Antibody design against a charged helical face of a DUF5659 protein

The site on this DUF5659 domain-containing protein from Lachnospiraceae posed a problem of mixed chemistry. Acidic and basic side chains lay among leucines on its helices and an adjoining loop, so an antibody Fv had to cover nonpolar surface while accommodating charges of both signs.

Target: MVSSNITGKKYDPASVAYIANIKQSYLYLRNNANLLDILYTNTKSGSLVFVFEKNDQLKELYELWNRHELV

Starting Fv: VH: EVQLVESGGGLVKPGGSLRLSCAASGFTFSDLSMNWVRQAPGKGLEWVGRIESKARGSPTDYAAPVKGRFTISRDDSKNTLYLQMNSLKSEDTAVYYCTTRIADPEEFRLSDYWGQGTLVTVSS VL: QSVLTQPPSVSGAPGQRVTISCTGSSSNMRPSSLVYWYQQLPGTAPKLIIYGNNNRPSGVPDRFSASKSGPSASLAITGLQAEDEADYYCQSSGKKNPKAYVFGTGTKVTVL

Predicted structure:
């Protein structure tokens, strides 16, 4: 279990989705996906990674995102 | 103006085949997923299947009752969606609609578009 | 089996409020997190009137609204008008197959 300094939520790092695409993360949040954490990577480009709970809702949002139907 | 026009419906005997077309205009056809939805006379809506955009490699998905018998394809050069129906059964009798959802440029609004439908009757 | 159950019909007088429920038929079948609603006027193709989190396409009046509570979704029509007489369908993705569209059984709204 990891505790997020961003959301205050606890989660299992092996049981979540890591999303680096900022538009995808925004649309997930707009549709009430459960955000568990935000991570900052220290790569050359520096990026945010949004951590979401894996559940039936997220599977649905993923399919809509892939079809460009998520708004 | 977005338009979807189905054609190719008609009377066919059980075990027969029929190919439906859906002509599209007023939008960039290759960017969109396209769905077939059917409605038996006096009954509700039933999803038949989908073909996704060219950019995603045009994968298809089907409802269980039609899997293996129906094939969805698209010709992006002609802005046309197809439904090939084989091994037709009486329970396939329905009005067949092509339909799509279009996210607006702001990506916060969704609209849908449907054709008028084409009737397929499967009867002895 | 994925089924969304709706009442076969509801009715109301002009100006009244009607609601249409949309519920999964078993513990393995429930509306997904996003529920869509369609209006089908007599002799016409369906039209989307509600998508996700109670959003309306352009041109759909705000007297149409939707909500979701647990395994149930609901469409409300306030200020009922004669032109609202139609069949209404809910739709979600399938629980077992999130690529599938699953439609509700449909509800006929009658304006008295």
């Amino acid at each position: 279990m990891v505790s997020s300094n961003i959301t205050g939520k606890k989660y299992d790092p092996a049981s979540v989705a890591y999303i680096a695409n900022i538009k995808q993360s925004y649309l997930y949040l707009r549709n009430n996906a459960n955000l568990l954490d935000i991570l900052y990577t220290n790569t050359k480009s520096g990026s945010l990674v949004f951590v979401f709970e894996k559940n039936d809702q997220l599977k649905e949002l993923y399919e809509l995102w892939n079809r460009h139907e998520l708004v | 103006e977005v338009q979807l026009v189905e054609s190719g419906g008609g009377l066919v005997k059980p075990g027969g085949s029929l190919r439906l077309s859906c002509a599209a205009s007023g939008f960039t056809f290759s960017d969109l997923s396209m769905n077939w939805v059917r409605q038996a006379p006096g009954k509700g809506l039933e999803w038949v299947g989908r073909i996704e955009s060219k950019a995603r490699g045009s994968p298809t998905d089907y409802a269980a009752p039609v899997k293996g018998r129906f094939t969805i394809s698209r010709d992006d050069s002609k802005n046309t969606l197809y439904l090939q129906m084989n091994s037709l059964k009486s329970e396939d009798t329905a009005v067949y609609y092509c339909t799509t959802r279009i996210a607006d440029p702001e990506e916060f609004r969704l609209s849908d578009y449907w054709g008028q439908g084409t009737l397929v009757t499967v009867s002895s | 089996q994925s089924v969304l159950t709706q009442p076969p019909s509801v009715s109301g007088a002009p100006g009244q409020r009607v609601t249409i429920s949309c519920t999964g038929s078993s513990s393995n079948m429930r509306p997904s997190s996003l529920v869509y609603w369609y209006q089908q006027l007599p002799g016409t193709a369906p039209k989307l009137i509600i998508y996700g989190n109670n959003n309306r396409p352009s041109g759909v009046p705000d007297r149409f609204s939707a909500s979701k509570s647990g395994p149930s979704a609901s469409l409300a029509i306030t200020g009922l008008q004669a032109e609202d007489e139609a069949d209404y369908y809910c739709q979600s993705s399938g629980k077992k197959n999130p690529k599938a569209y699953v439609f509700g059984t449909g509800t006929k709204v009658t304006v008295l």

All structures and outcomes were computed, with a model's assessment of the interface standing in for an assay. Numbering is sequential along each chain, and antibody residues are marked heavy or light. Each variant was compared with the template, the best design up to that point.

The first variant was heavy S33E/light K99H, at residues that lay against target R67 and E63, respectively. It was expected to reduce affinity sharply. No reliable binding mode emerged, leaving no contacts to explain the loss.

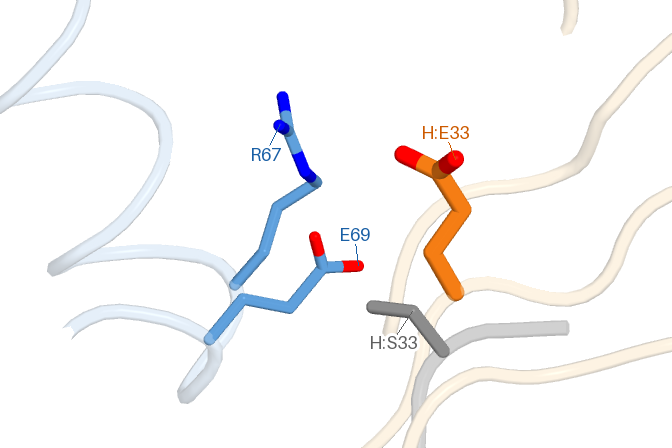
Heavy S33E near target R67 and E69, with the old side chain in gray, the new one in orange and the target in blue. These views use one predicted model apiece and draw its polar contacts as dashes; the discussion ignores those that don't recur across predictions.

Heavy F108L/light P98Y replaced a phenylalanine resting on target Y26 and R30 and a proline touching target K59. The pair was expected to enhance affinity and became the template. The leucine kept both contacts and added a backbone hydrogen bond to target R30. The tyrosine stretched across target D56, K59 and E60, hydrogen bonding to D56, while light K99 gained a salt bridge with target E63. Either mutation could have contributed.

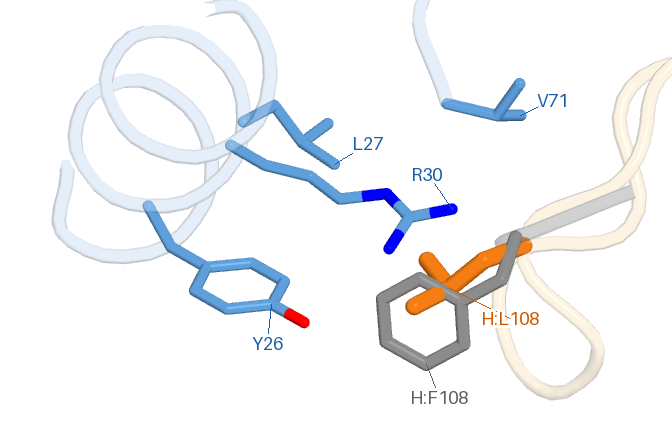
Heavy F108L with target Y26, L27, R30 and V71.

Light S32D/Y98A changed a serine beside target Q57 and removed that tyrosine's reach over D56 to E60. Predicted affinity held steady. The aspartate stayed against Q57, the alanine touched only E60, and light R30 switched its salt bridge from target D56 to E60. The tyrosine seemed dispensable, unless the aspartate compensated.

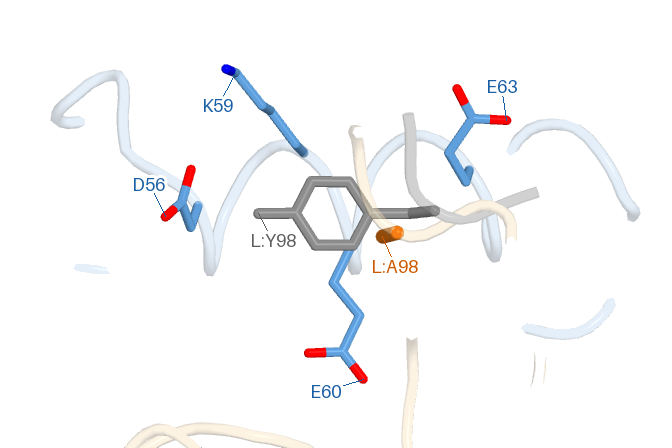
Light Y98A with target D56, K59, E60 and E63.

Light Y98F/Y101F removed the hydroxyls from the tyrosine bonded to target D56 and another that grazed target E69. No real change in affinity was expected. Light F98 covered the same residues and light F101 made no lasting contact, suggesting that neither hydroxyl mattered much.

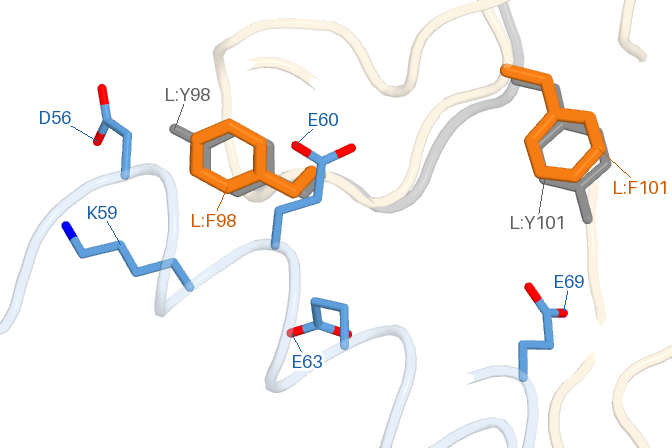
Light Y98F/Y101F with target D56, K59, E60, E63 and E69.

Heavy S33I/A103D altered the serine against target R67 and an alanine brushing target H68 and V71. A large reduction in affinity was expected, and the model found no dependable pose. Heavy 33 may have had little room for a larger side chain, though the new aspartate could also have been responsible.

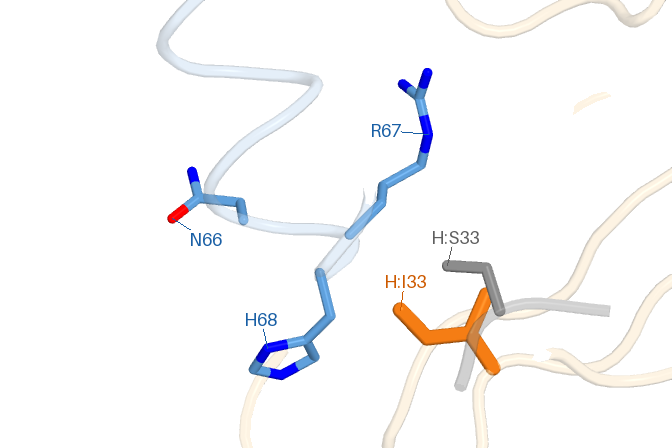
Heavy S33I with target N66, R67 and H68.

In heavy D31N/R50T, the aspartate had skimmed target H68, and the arginine had pressed against target R67 despite their like charges. This variant was expected to reduce affinity. The asparagine remained peripheral and the threonine lost touch with the target. Heavy E52 gained a salt bridge with R67, but light K99 lost its own with target E63. The arginine's packing may have outweighed its repulsion.

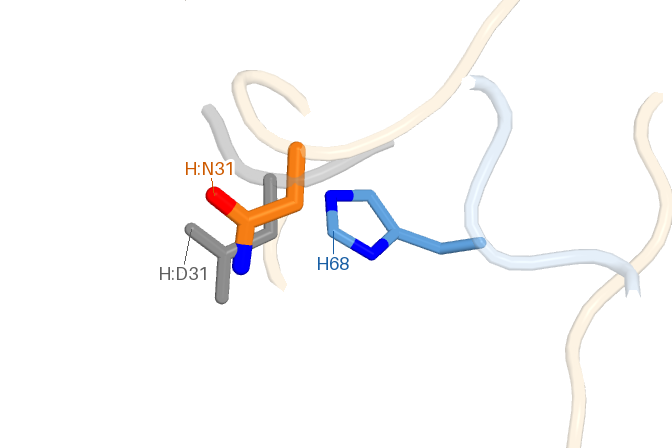
Heavy D31N beside target H68.

Heavy R50W/light Y101K again replaced the arginine on target R67, along with the tyrosine at the edge of target E69. Expected affinity fell. Neither new residue held a contact, the pose shifted, and heavy S33 left R67. Bulk alone apparently could not substitute for the arginine, although the lysine clouded that reading.

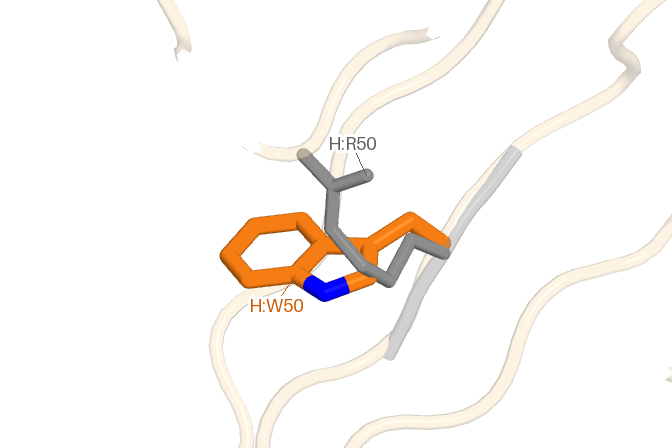
Heavy R50W, with the old binder laid onto the new pose and no target residue near enough to draw.

Light L34I/Y98R exchanged a leucine that touched target E60 and bonded to it through the backbone, plus the tyrosine spanning target D56 to E60. Affinity was expected to stay about the same. The isoleucine lost the hydrogen bond but reached target L64, and the arginine formed salt bridges with D56 and E60. Such exposed ion pairs may have barely repaid the cost of displacing water.

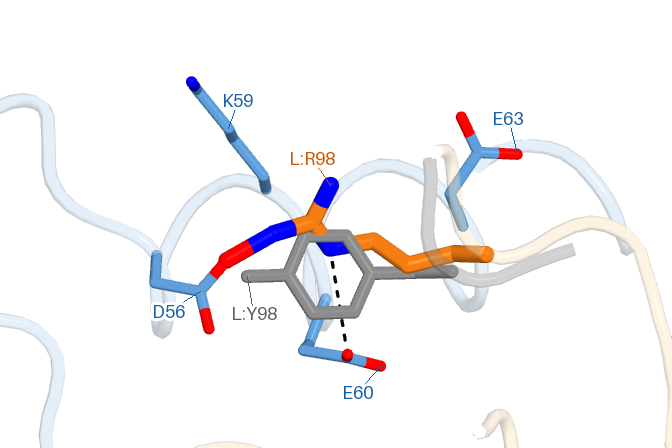
Light Y98R with target D56, K59, E60 and E63.

Heavy R50E/light L34K put an acid in place of the arginine on target R67 and a base in place of the leucine on target E60. Although the charges looked complementary, the variant was expected to reduce affinity greatly, and no credible pose was found. Lost packing or a lysine forced among target leucines might have been the cause.

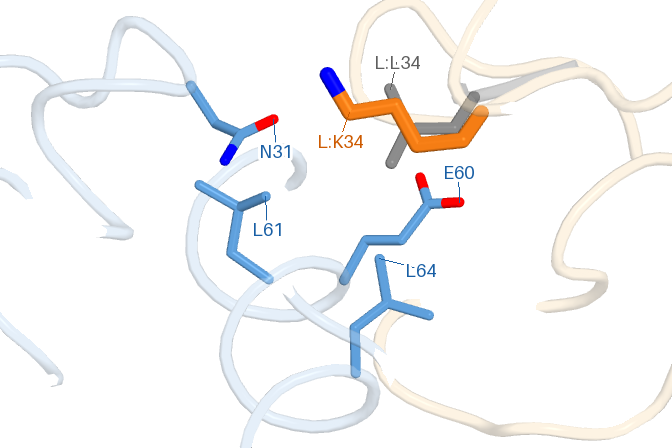
Light L34K, laid onto the template's pose, with target N31, E60, L61 and L64.

Heavy L108Y/light L34A changed the leucines contacting target Y26 and R30 on one side and target E60 on the other. A steep drop in affinity was predicted, again without a trustworthy pose. Alanine may have left a gap, or tyrosine may have crowded its neighbors.

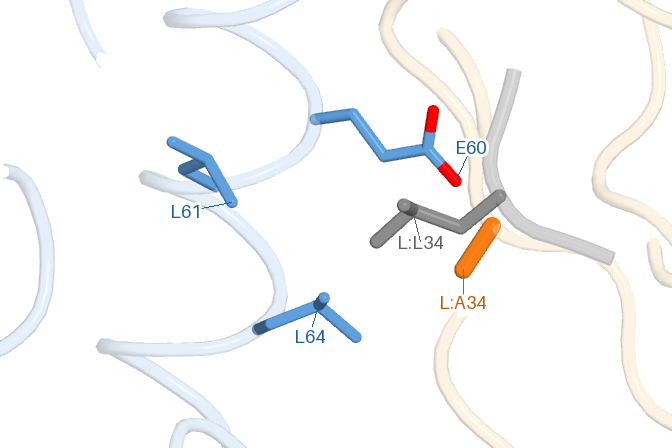
Light L34A, laid onto the template's pose, with target E60, L61 and L64.

Light S32Q/S33Y enlarged two serines, one against target Q57 and the other just reaching target E60. These mutations were expected to reduce affinity. The glutamine kept Q57 and the tyrosine met target D56, but the light K99 salt bridge with target E63 disappeared. The added bulk perhaps disturbed how the light chain sat.

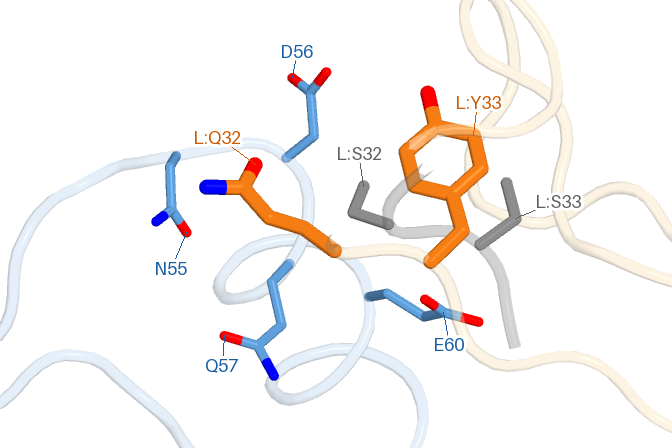
Light S32Q/S33Y with target N55, D56, Q57 and E60.

Heavy P105E/light S93N replaced a proline that scarcely met target K23 and a serine hydrogen bonded to target E60. Enhanced affinity was expected, and this variant became the template. The glutamate formed a salt bridge with K23, plausibly putting a nearby charge to use. The asparagine kept the bond to E60 and also rested against it.

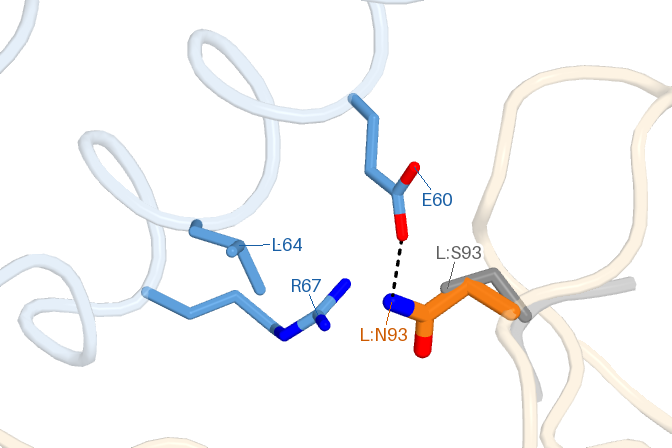
Light S93N with target E60, L64 and R67.

Light N93S/Y98F reverted the asparagine on target E60 and removed the hydroxyl bonded to target D56. This left expected affinity essentially unchanged. The serine still bonded to E60 and the ring kept its packing. Since light Y98F had appeared neutral before, heavy E105 was the likelier source of the preceding gain.

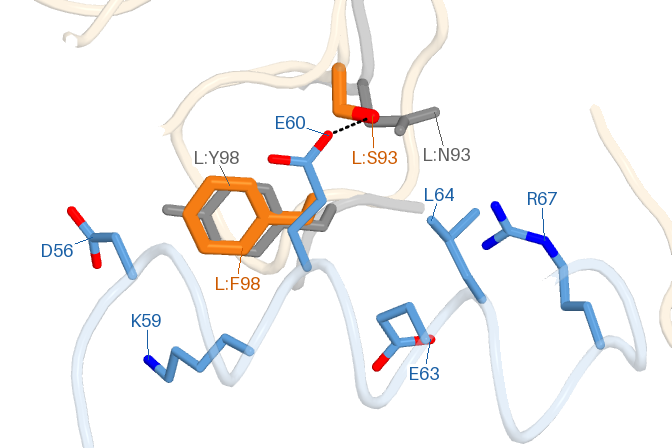
Light Y98F/N93S with target D56, K59, E60, E63, L64 and R67.

Heavy S33E/light Y51W changed the serine against target R67 and a framework tyrosine on target V71. The pair was expected to reduce affinity severely. The tryptophan retained V71, but the glutamate sat near the like charge of target E69, and heavy R50 and E52 stopped packing on R67. With isoleucine also faring poorly at heavy 33, crowding was a more general explanation than repulsion.

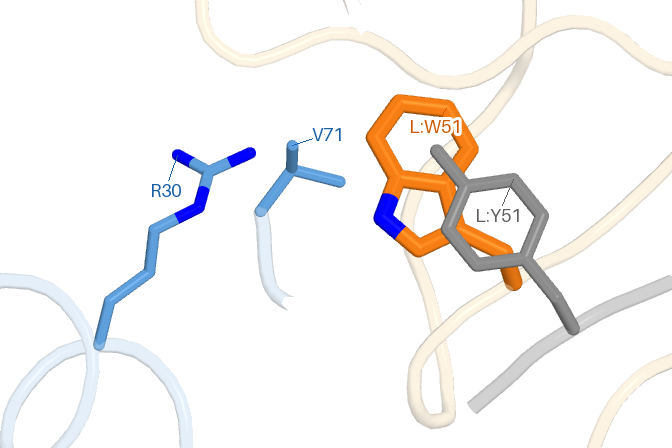
Light Y51W with target R30 and V71.

Light S32D/L34F revisited the serine beside target Q57 and the leucine on target E60. It was expected to enhance affinity and was carried forward. The phenylalanine preserved the backbone bond to E60 and extended onto target N31, L61, L64 and L70. The aspartate stayed on Q57, and light R30 again moved its salt bridge to E60. Filling the largely nonpolar patch probably drove the gain, since light S32D had already appeared in a neutral variant.

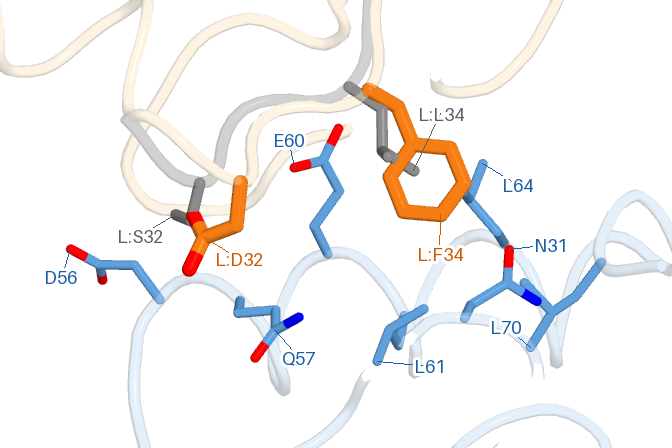
Light L34F/S32D with target N31, D56, Q57, E60, L61, L64 and L70.

Light D32P/Y51N replaced the aspartate on target Q57 and the tyrosine on target V71. Affinity was expected to decline. The proline kept Q57, but the asparagine hardly reached V71, and light R30 lost its contacts with target D56 and E60. New hydrogen bonds, from light N53 to the V71 backbone and light Y101 to target E69, apparently did not make up the difference.

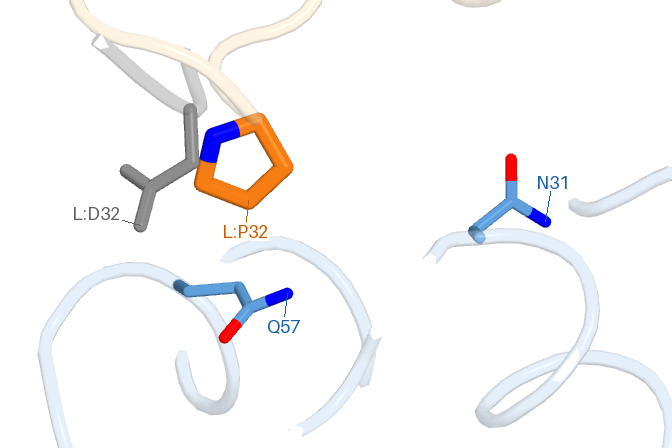
Light D32P with target N31 and Q57.

The best design carried heavy P105E/F108L and light S32D/L34F/S93N/P98Y. Its interface was modelled with confidence, and its expected affinity was far above that of the start.

Final Fv: VH: EVQLVESGGGLVKPGGSLRLSCAASGFTFSDLSMNWVRQAPGKGLEWVGRIESKARGSPTDYAAPVKGRFTISRDDSKNTLYLQMNSLKSEDTAVYYCTTRIADEEELRLSDYWGQGTLVTVSS VL: QSVLTQPPSVSGAPGQRVTISCTGSSSNMRPDSFVYWYQQLPGTAPKLIIYGNNNRPSGVPDRFSASKSGPSASLAITGLQAEDEADYYCQSNGKKNYKAYVFGTGTKVTVL

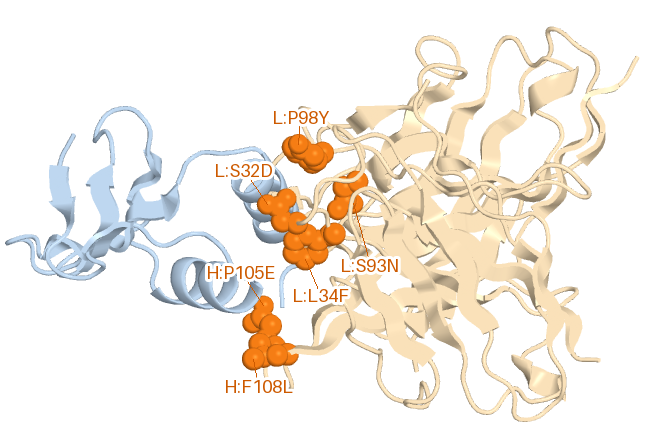
The final complex, with the target in pale blue, the antibody in pale orange and the side chains changed from the start as orange spheres.

Mutations were always paired, so individual preferences remained inferences. The predictions favored an aromatic ring at light 34 against target L61, L64 and L70, an acid at heavy 105 facing target K23, and leucine at heavy 108 on target Y26 and R30. They also favored keeping heavy R50 on target R67 and light Y51 on target V71. Salt bridges from heavy R101, light R30 and light K99 to target E69, E60 and E63, respectively, completed the charged contacts. Light 98 tolerated varied side chains, and light 93 accepted serine or asparagine. The changes to avoid were enlarging heavy S33, replacing heavy R50, putting alanine or lysine at light 34, and adding bulk at light 32 and 33 together.